The target was the guanine nucleotide exchange factor MSS4 from Braconidae.

Target sequence: MMSAVIENDRETKCDANGKNNSRICCKFCPSVILNQGATTLVTHEFILPHMHPKNKDDDGQVDTINDYWLVEDMYTFENISVTKTVDNIKYLACADCEIGPVGYMDLDTKKSYVAISRVLYKDKT

Starting minibinder sequence: QLPPFPFDEISATIRKRDGKKVIELRKLKNGILEMYISLDVKDPEKLKEVIKLFEEYEEEAKKQ

Predicted structure:
Amino acid sequence: MMSAVIENDRETKCDANGKNNSRICCKFCPSVILNQGATTLVTHEFILPHMHPKNKDDDGQVDTINDYWLVEDMYTFENISVTKTVDNIKYLACADCEIGPVGYMDLDTKKSYVAISRVLYKDKT
Amino acid sequence: QLPPFPFDEISATIRKRDGKKVIELRKLKNGILEMYISLDVKDPEKLKEVIKLFEEYEEEAKKQ
Repeated sequence: MMSAVIENDRETKCDANGKNNSRICCKFCPSVILNQGATTLVTHEFILPHMHPKNKDDDGQVDTINDYWLVEDMYTFENISVTKTVDNIKYLACADCEIGPVGYMDLDTKKSYVAISRVLYKDKT
Repeated sequence: QLPPFPFDEISATIRKRDGKKVIELRKLKNGILEMYISLDVKDPEKLKEVIKLFEEYEEEAKKQ
């Protein structure tokens, strides 16, 4: 039962190859972060600060998030901003409205992780 | 003890415009834009080169 959330997301958000079956977009503006078929869903525990605009200090509140879209090469992103460095990661934010973090980039592996709960899903028109 | 500085005044933004991939590098100091570079990135290898430059900039900033 503990894995039922990830199994439902795989069934509803992934195609037969395990790739995202719709566009991944910003929650707050029309920006497209990742095209359909660009990324895969992984389970990976990480702590992210609550989302906030770039020009505001974070409020010290955090979320533990376990489910991410894995992006192995930054070239895959349609629109993304790579911002604040903390320890060995960089936070990711929307390229257009600059609200984030929507995820993070691991500086050792150069892989990026976009939190499944911090984005919207839009069918290709 | 030095006063705290704003975090992360250097950023890189990847955009797709008119079918072309662009990377923008920006540096802000106290809310003022000090550096802005926009480069067309035609393939993943060029992007890796630009990201490496971004990392070198950040490493030099840490030495202050």

All structures and binding outcomes described here were predicted by computer, not measured.

## Round 1: Position 51

Applied to the starting binder, isoleucine 51 to phenylalanine strongly favored predicted binding. From the binder's helix, Ile51 had touched only target Met74, whereas Phe51 also reached Val82. The larger ring probably covered this hydrophobic patch more fully. Elsewhere, binder Glu9 gained a salt bridge and Ile10 a backbone hydrogen bond, both with target Lys84. This variant became the parent sequence.

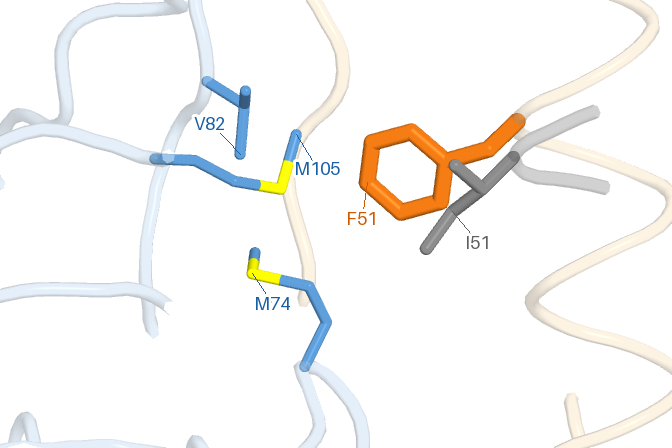
Isoleucine 51 (gray) to phenylalanine (orange), with target Met74, Val82 and Met105 (blue). Dashes in these pictures mark polar contacts in a single prediction; only those that persist from model to model count as bonds in the text.

## Round 2: Positions 7 and 16

Consider phenylalanine 7 to leucine with lysine 16 to glutamate, which together left modelled binding about the same. In the binder's N-terminal loop, Leu7 kept contact with target Thr83 but lost Ala93. On the first strand, Glu16 preserved the backbone hydrogen bonds but replaced a salt bridge to target Glu78 with a meeting of like charges. New contacts, including binder Phe5 against Ala93, may have compensated. Neither mutation was kept.

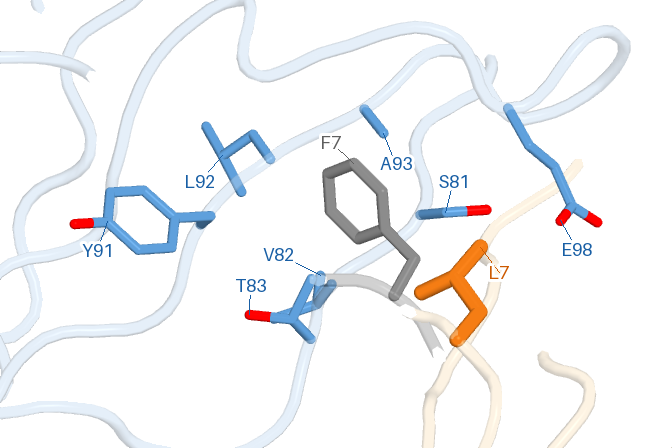
Phenylalanine 7 to leucine, with target Thr83, Ala93 and their neighbors.

## Round 3: Positions 3 and 16

For proline 3 to threonine with lysine 16 to glutamate, the model expected binding to rise. Neither residue at loop position 3 touched the target consistently, and Glu16 again gave up the salt bridge to target Glu78, so the local contacts did not explain the gain. Farther away, binder Lys48 paired with target Asp73, and binder Phe51 reached target Lys110. Neither mutation could be credited alone, and both entered the parent sequence.

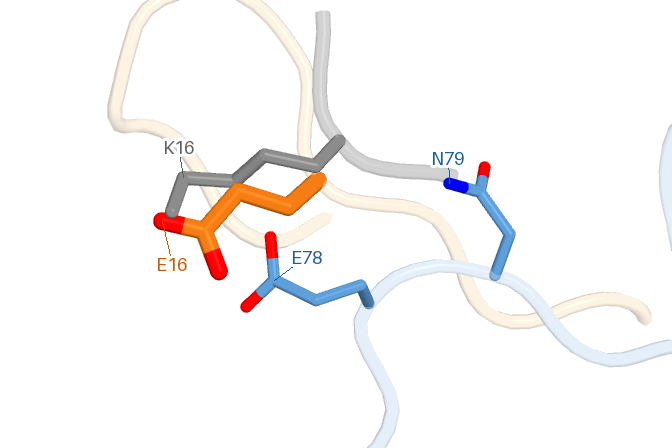
Lysine 16 to glutamate, with target Glu78 and Asn79.

## Round 4: Position 15

As a result of arginine 15 to isoleucine, predicted affinity was lost. On the first strand, Arg15 had rested against target Ala95, hydrogen-bonded to its backbone and formed a salt bridge with Asp96. Short and nonpolar, isoleucine merely grazed target Glu78 and Asn79, suggesting that the site called for reach and positive charge. Arginine was retained.

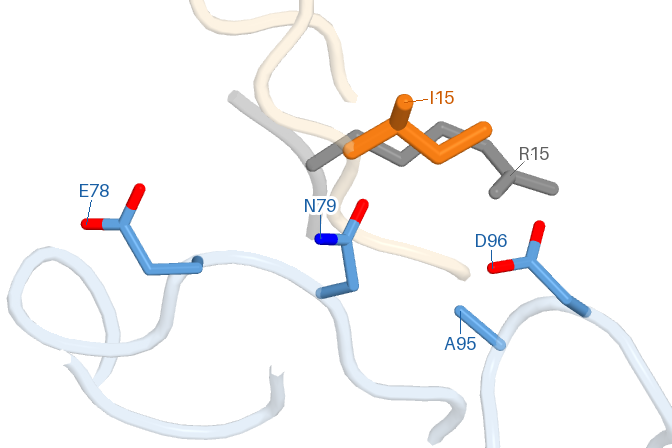
Arginine 15 to isoleucine, with target Glu78, Asn79, Ala95 and Asp96.

## Round 5: Position 5

The variant carrying phenylalanine 5 to tyrosine had a computed affinity similar to that of the parent sequence. Neither ring at this loop position made a lasting target contact, so the added hydroxyl apparently had no partner. The mutation was set aside.

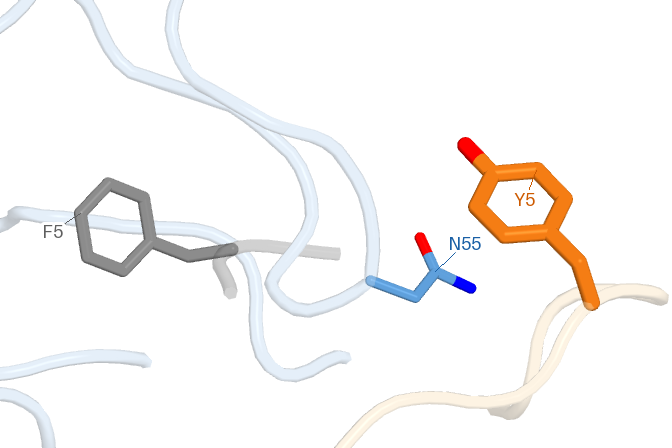
Phenylalanine 5 to tyrosine near target Asn55, with the old binder overlaid on the new pose.

## Round 6: Position 15

Arginine 15 to glutamine seemed to diminish predicted affinity greatly. Gln15 still touched target Ala95 and hydrogen-bonded to Asp96, but the salt bridge and the bond to the Ala95 backbone were gone. A neutral amide appeared to be a poor substitute for the charge, although these contacts did not explain why it fared worse than isoleucine. Arg15 stayed.

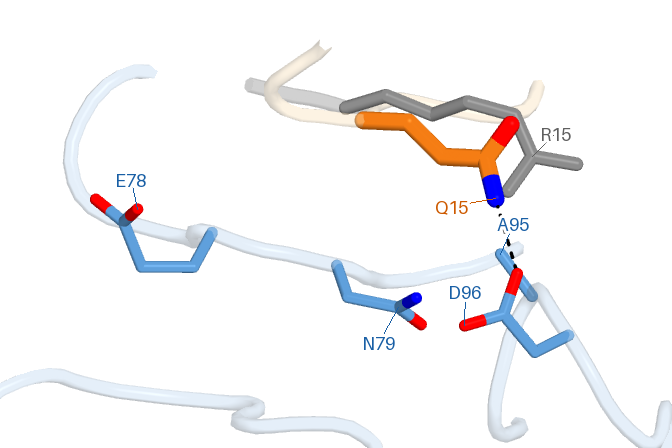
Arginine 15 to glutamine, with target Ala95 and Asp96.

## Round 7: Position 51

Applied to the parent sequence, phenylalanine 51 to leucine disfavored modelled binding. Phe51 had lain against target Met74, Val82, Lys90, Met105 and Lys110, while leucine reached only Met74, as isoleucine had. Hydrophobicity alone therefore seemed insufficient without the breadth of the ring. Phenylalanine was kept.

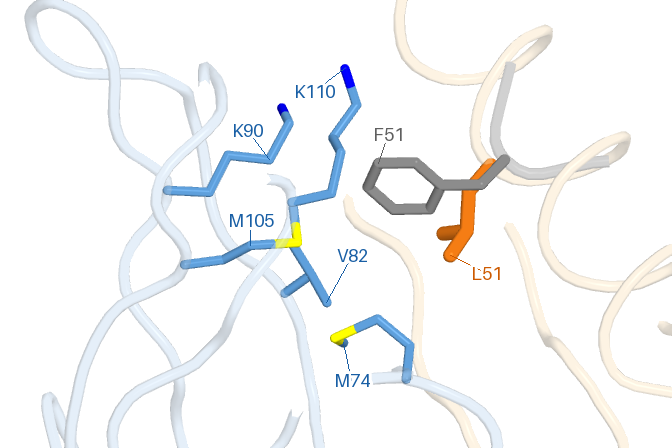
Phenylalanine 51 to leucine, with target Met74, Val82, Lys90, Met105 and Lys110.

## Round 8: Position 13

Consider threonine 13 to isoleucine, which tended to leave predicted binding alone. This first-strand residue stayed against target Ser81 but lost its hydrogen bond there and its contact with Ala95. The hydroxyl presumably contributed little, as can happen when water competes for a hydrogen bond. The parent sequence was unchanged.

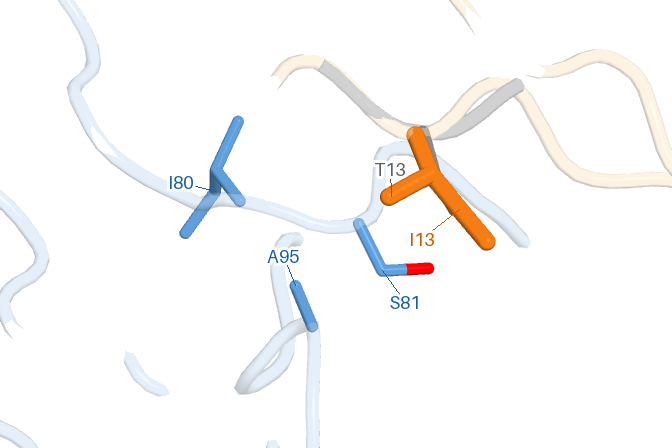
Threonine 13 to isoleucine, with target Ile80, Ser81 and Ala95.

## Round 9: Positions 12 and 15

For alanine 12 to leucine with arginine 15 to isoleucine, the model expected binding to fall. Leu12 kept the strand's backbone hydrogen bond with target Val82 and added no contact. Ile15 again lost target Ala95 and Asp96, and the binder shifted. Since Ile15 alone had been unfavorable, it could plausibly account for the decline. Both mutations were discarded.

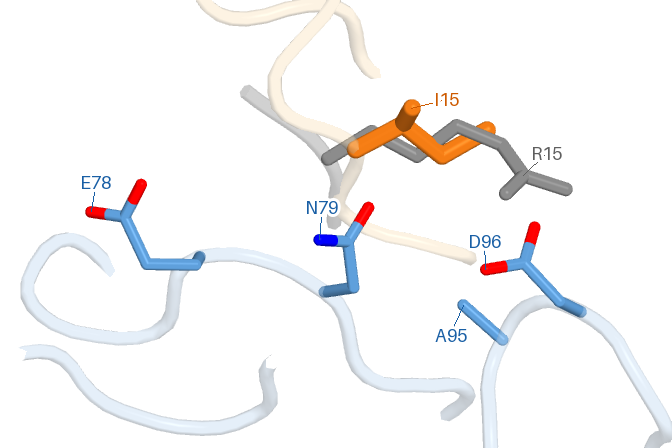
Arginine 15 to isoleucine in the double mutant, with target Glu78, Asn79, Ala95 and Asp96.

## Round 10: Position 55

As a result of glutamate 55 to tyrosine, predicted affinity was gained. This helix position traded a salt bridge with target Lys110 for packing against Lys90, Leu107 and Lys110. Lysine has a long hydrocarbon stem, and those stems, together with the leucine, probably suited an aromatic ring.

Tyr55 joined the parent sequence, whose N-terminal loop now lay along the target. Binder Pro6 gained a backbone hydrogen bond with target Lys84, and binder Asp8 a salt bridge with target Lys90.

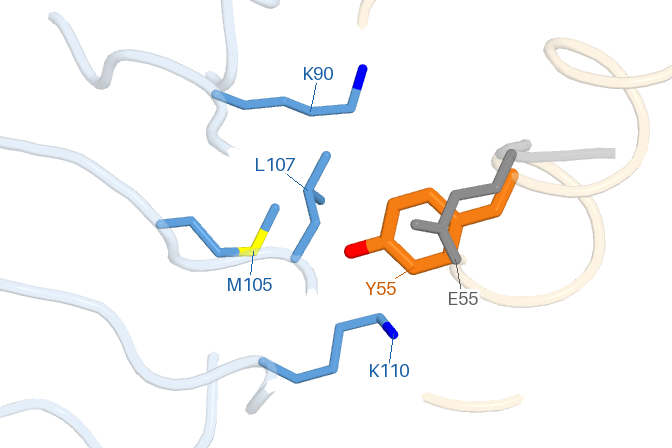
Glutamate 55 to tyrosine, with target Lys90, Met105, Leu107 and Lys110.

## Round 11: Position 58

The variant carrying glutamate 58 to tyrosine had a far lower computed affinity than the parent sequence. One helical turn beyond Tyr55, Glu58 had formed a salt bridge with target Lys90, whereas Tyr58 found no stable partner. The same substitution that helped at position 55 probably failed here because no packing replaced the lost charge pair. Glu58 remained.

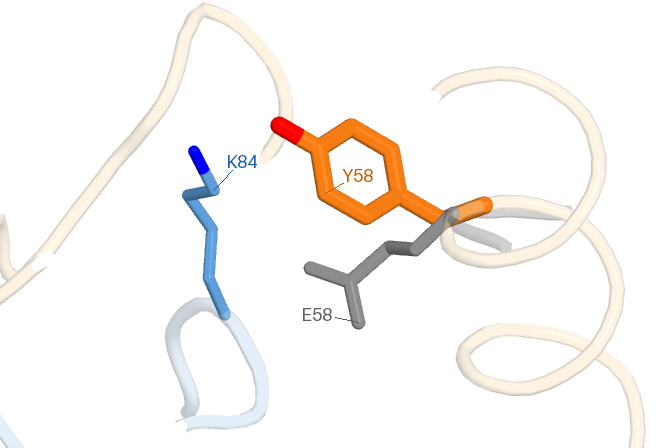
Glutamate 58 to tyrosine near target Lys84, with the old binder overlaid on the new pose.

## Round 12: Positions 3 and 21

Threonine 3 to leucine with lysine 21 to tyrosine seemed to diminish modelled affinity sharply. Binder Thr3 had hydrogen-bonded to the backbone of target Pro53. Lys21, on the second strand, had bonded to the backbones of target Tyr75 and Phe77 and paired with Glu78. Losing its ammonium group was a plausible cause, but the variant could not be placed reliably on the target and neither mutation was tested alone. Both were dropped.

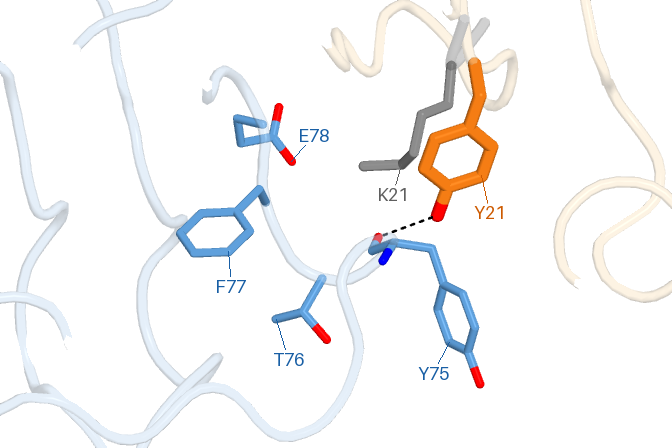
Lysine 21 to tyrosine, with target Tyr75, Thr76, Phe77 and Glu78.

## Round 13: Position 48

Applied to the parent sequence, lysine 48 to arginine was neutral for predicted binding. Both side chains formed a salt bridge from the helix to target Asp73, suggesting that either positive group would serve. Lysine was left in place.

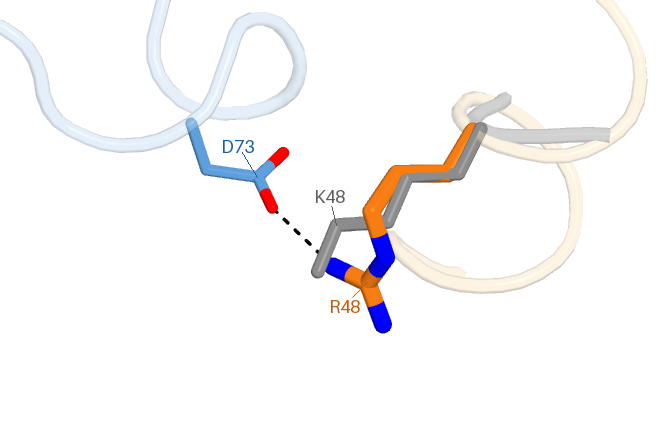
Lysine 48 to arginine, with target Asp73.

## Round 14: Position 16

Consider glutamate 16 to leucine, which made little difference to computed binding. Leucine removed the like-charge pairing and lay against target Glu78, while the backbone bonds to Glu78 and Asn79 persisted. This position seemed to act mainly through its backbone. The parent sequence kept Glu16.

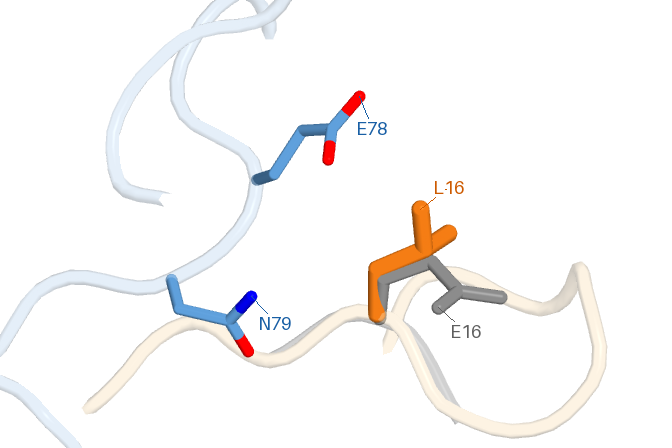
Glutamate 16 to leucine, with target Glu78 and Asn79.

## Round 15: Position 1

For glutamine 1 to aspartate, the model expected binding to hold. Gln1 had only brushed target His52. Asp1 made a backbone hydrogen bond with target Lys54, but binder Thr3 lost its bond to target Pro53, perhaps an even exchange. The mutation was not adopted.

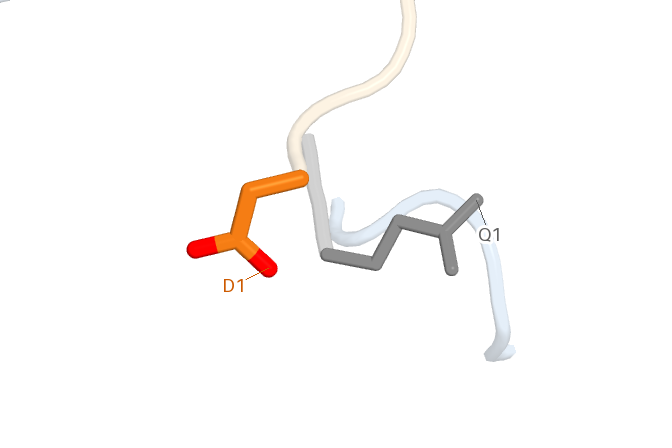
Glutamine 1 to aspartate, with no target residue near enough to draw.

## Round 16: Position 7

As a result of phenylalanine 7 to leucine, much predicted affinity was lost. Phe7 had rested on target Ser81, Thr83 and Glu98, but Leu7 held no contact. Binder Leu2 also came away from target Phe28, Met51 and His52. This mutation had been tolerated within a pair in round 2, so the ring may have become an anchor only as the loop settled onto the target. Phe7 was retained.

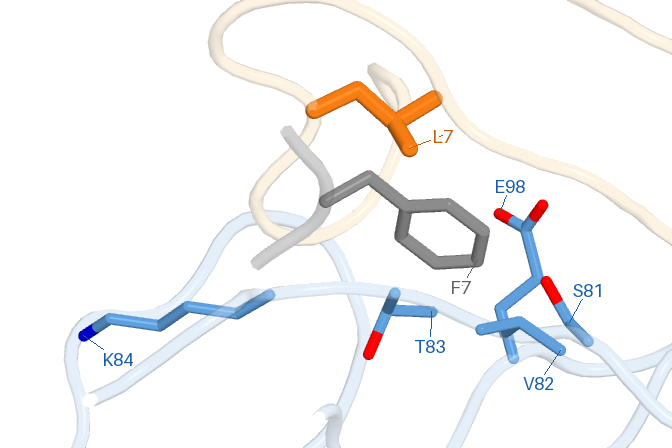
Phenylalanine 7 to leucine, with target Ser81, Thr83 and Glu98.

## Round 17: Positions 15 and 47

The variant combining arginine 15 to glutamine with leucine 47 to glutamine had a much lower modelled affinity than the parent sequence. Gln15 reduced the salt bridge with target Asp96 to a hydrogen bond. On the helix, polar Gln47 kept target Tyr75 but lost Met74. The binder shifted, and its Leu2 contacts disappeared. Because Gln15 alone had already been very costly, the share due to Gln47 was unclear. Neither was kept.

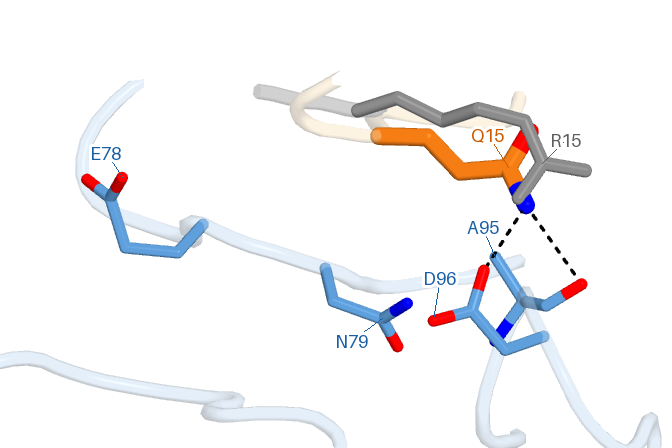
Arginine 15 to glutamine in the double mutant, with target Ala95 and Asp96.

## Round 18: Position 8

Aspartate 8 to glutamate seemed to weaken predicted affinity severely. Asp8 had touched target Lys84, hydrogen-bonded to the side chain and backbone of Thr85, and paired with Lys90. Glutamate maintained none of this despite its identical charge, and binder Leu2 again lost contacts. The extra methylene probably put the carboxylate out of register. Asp8 stayed.

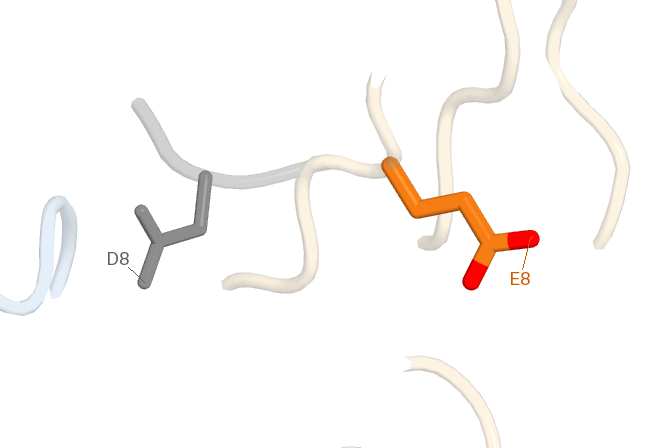
Aspartate 8 to glutamate, with the old binder overlaid on the new pose and no target residue near enough to draw.

## Round 19: Position 6

Applied to the parent sequence, proline 6 to tyrosine strongly disfavored computed binding. The backbone bond to target Lys84 gave way to contact with target Lys54, the binder moved, and its Leu2 left target Phe28, Met51 and His52. Proline's constrained backbone may have held the loop in shape. The mutation was rejected.

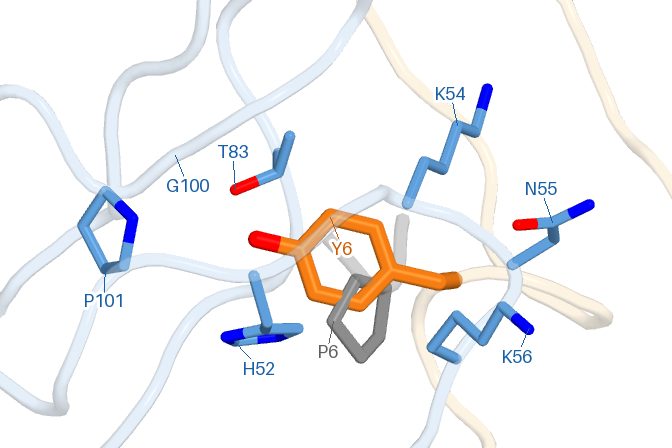
Proline 6 to tyrosine, with target His52, Lys54, Thr83 and their neighbors.

## The resulting design

The best design arose in round 10 and was predicted to bind far better than the start. It carried proline 3 to threonine, lysine 16 to glutamate, isoleucine 51 to phenylalanine and glutamate 55 to tyrosine.

Final sequence: QLTPFPFDEISATIRERDGKKVIELRKLKNGILEMYISLDVKDPEKLKEVFKLFYEYEEEAKKQ

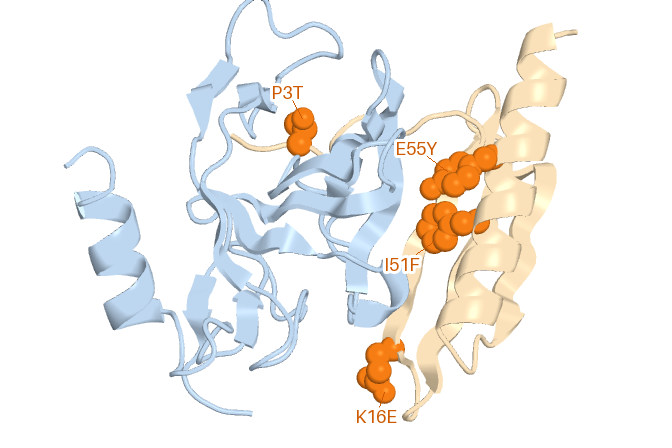
The final complex, with the target in pale blue, the binder in pale orange and the mutated side chains as orange spheres.

The predictions favored a binder whose first strand paired with the backbone of target Glu78, Ile80 and Val82, with a long, positive Arg15 reaching target Asp96. On the helix, they favored aromatic rings at position 51, over target Met74 and Val82, and position 55, among Lys90, Leu107 and Lys110, along with an acidic residue at 58 facing Lys90. In the binder's loop, they preferred rigid Pro6, aromatic Phe7 and short, acidic Asp8. Binder Lys21 and Leu47 also appeared worth preserving, though the evidence came only from paired mutations.

Binder positions 1, 13, 16 and 48 tolerated the substitutions tried. The changes to avoid, according to the model, were removing the charge at 15 or 58, replacing the ring at 51 with a smaller aliphatic group, and altering positions 6 to 8, even conservatively, once the loop lay against the target.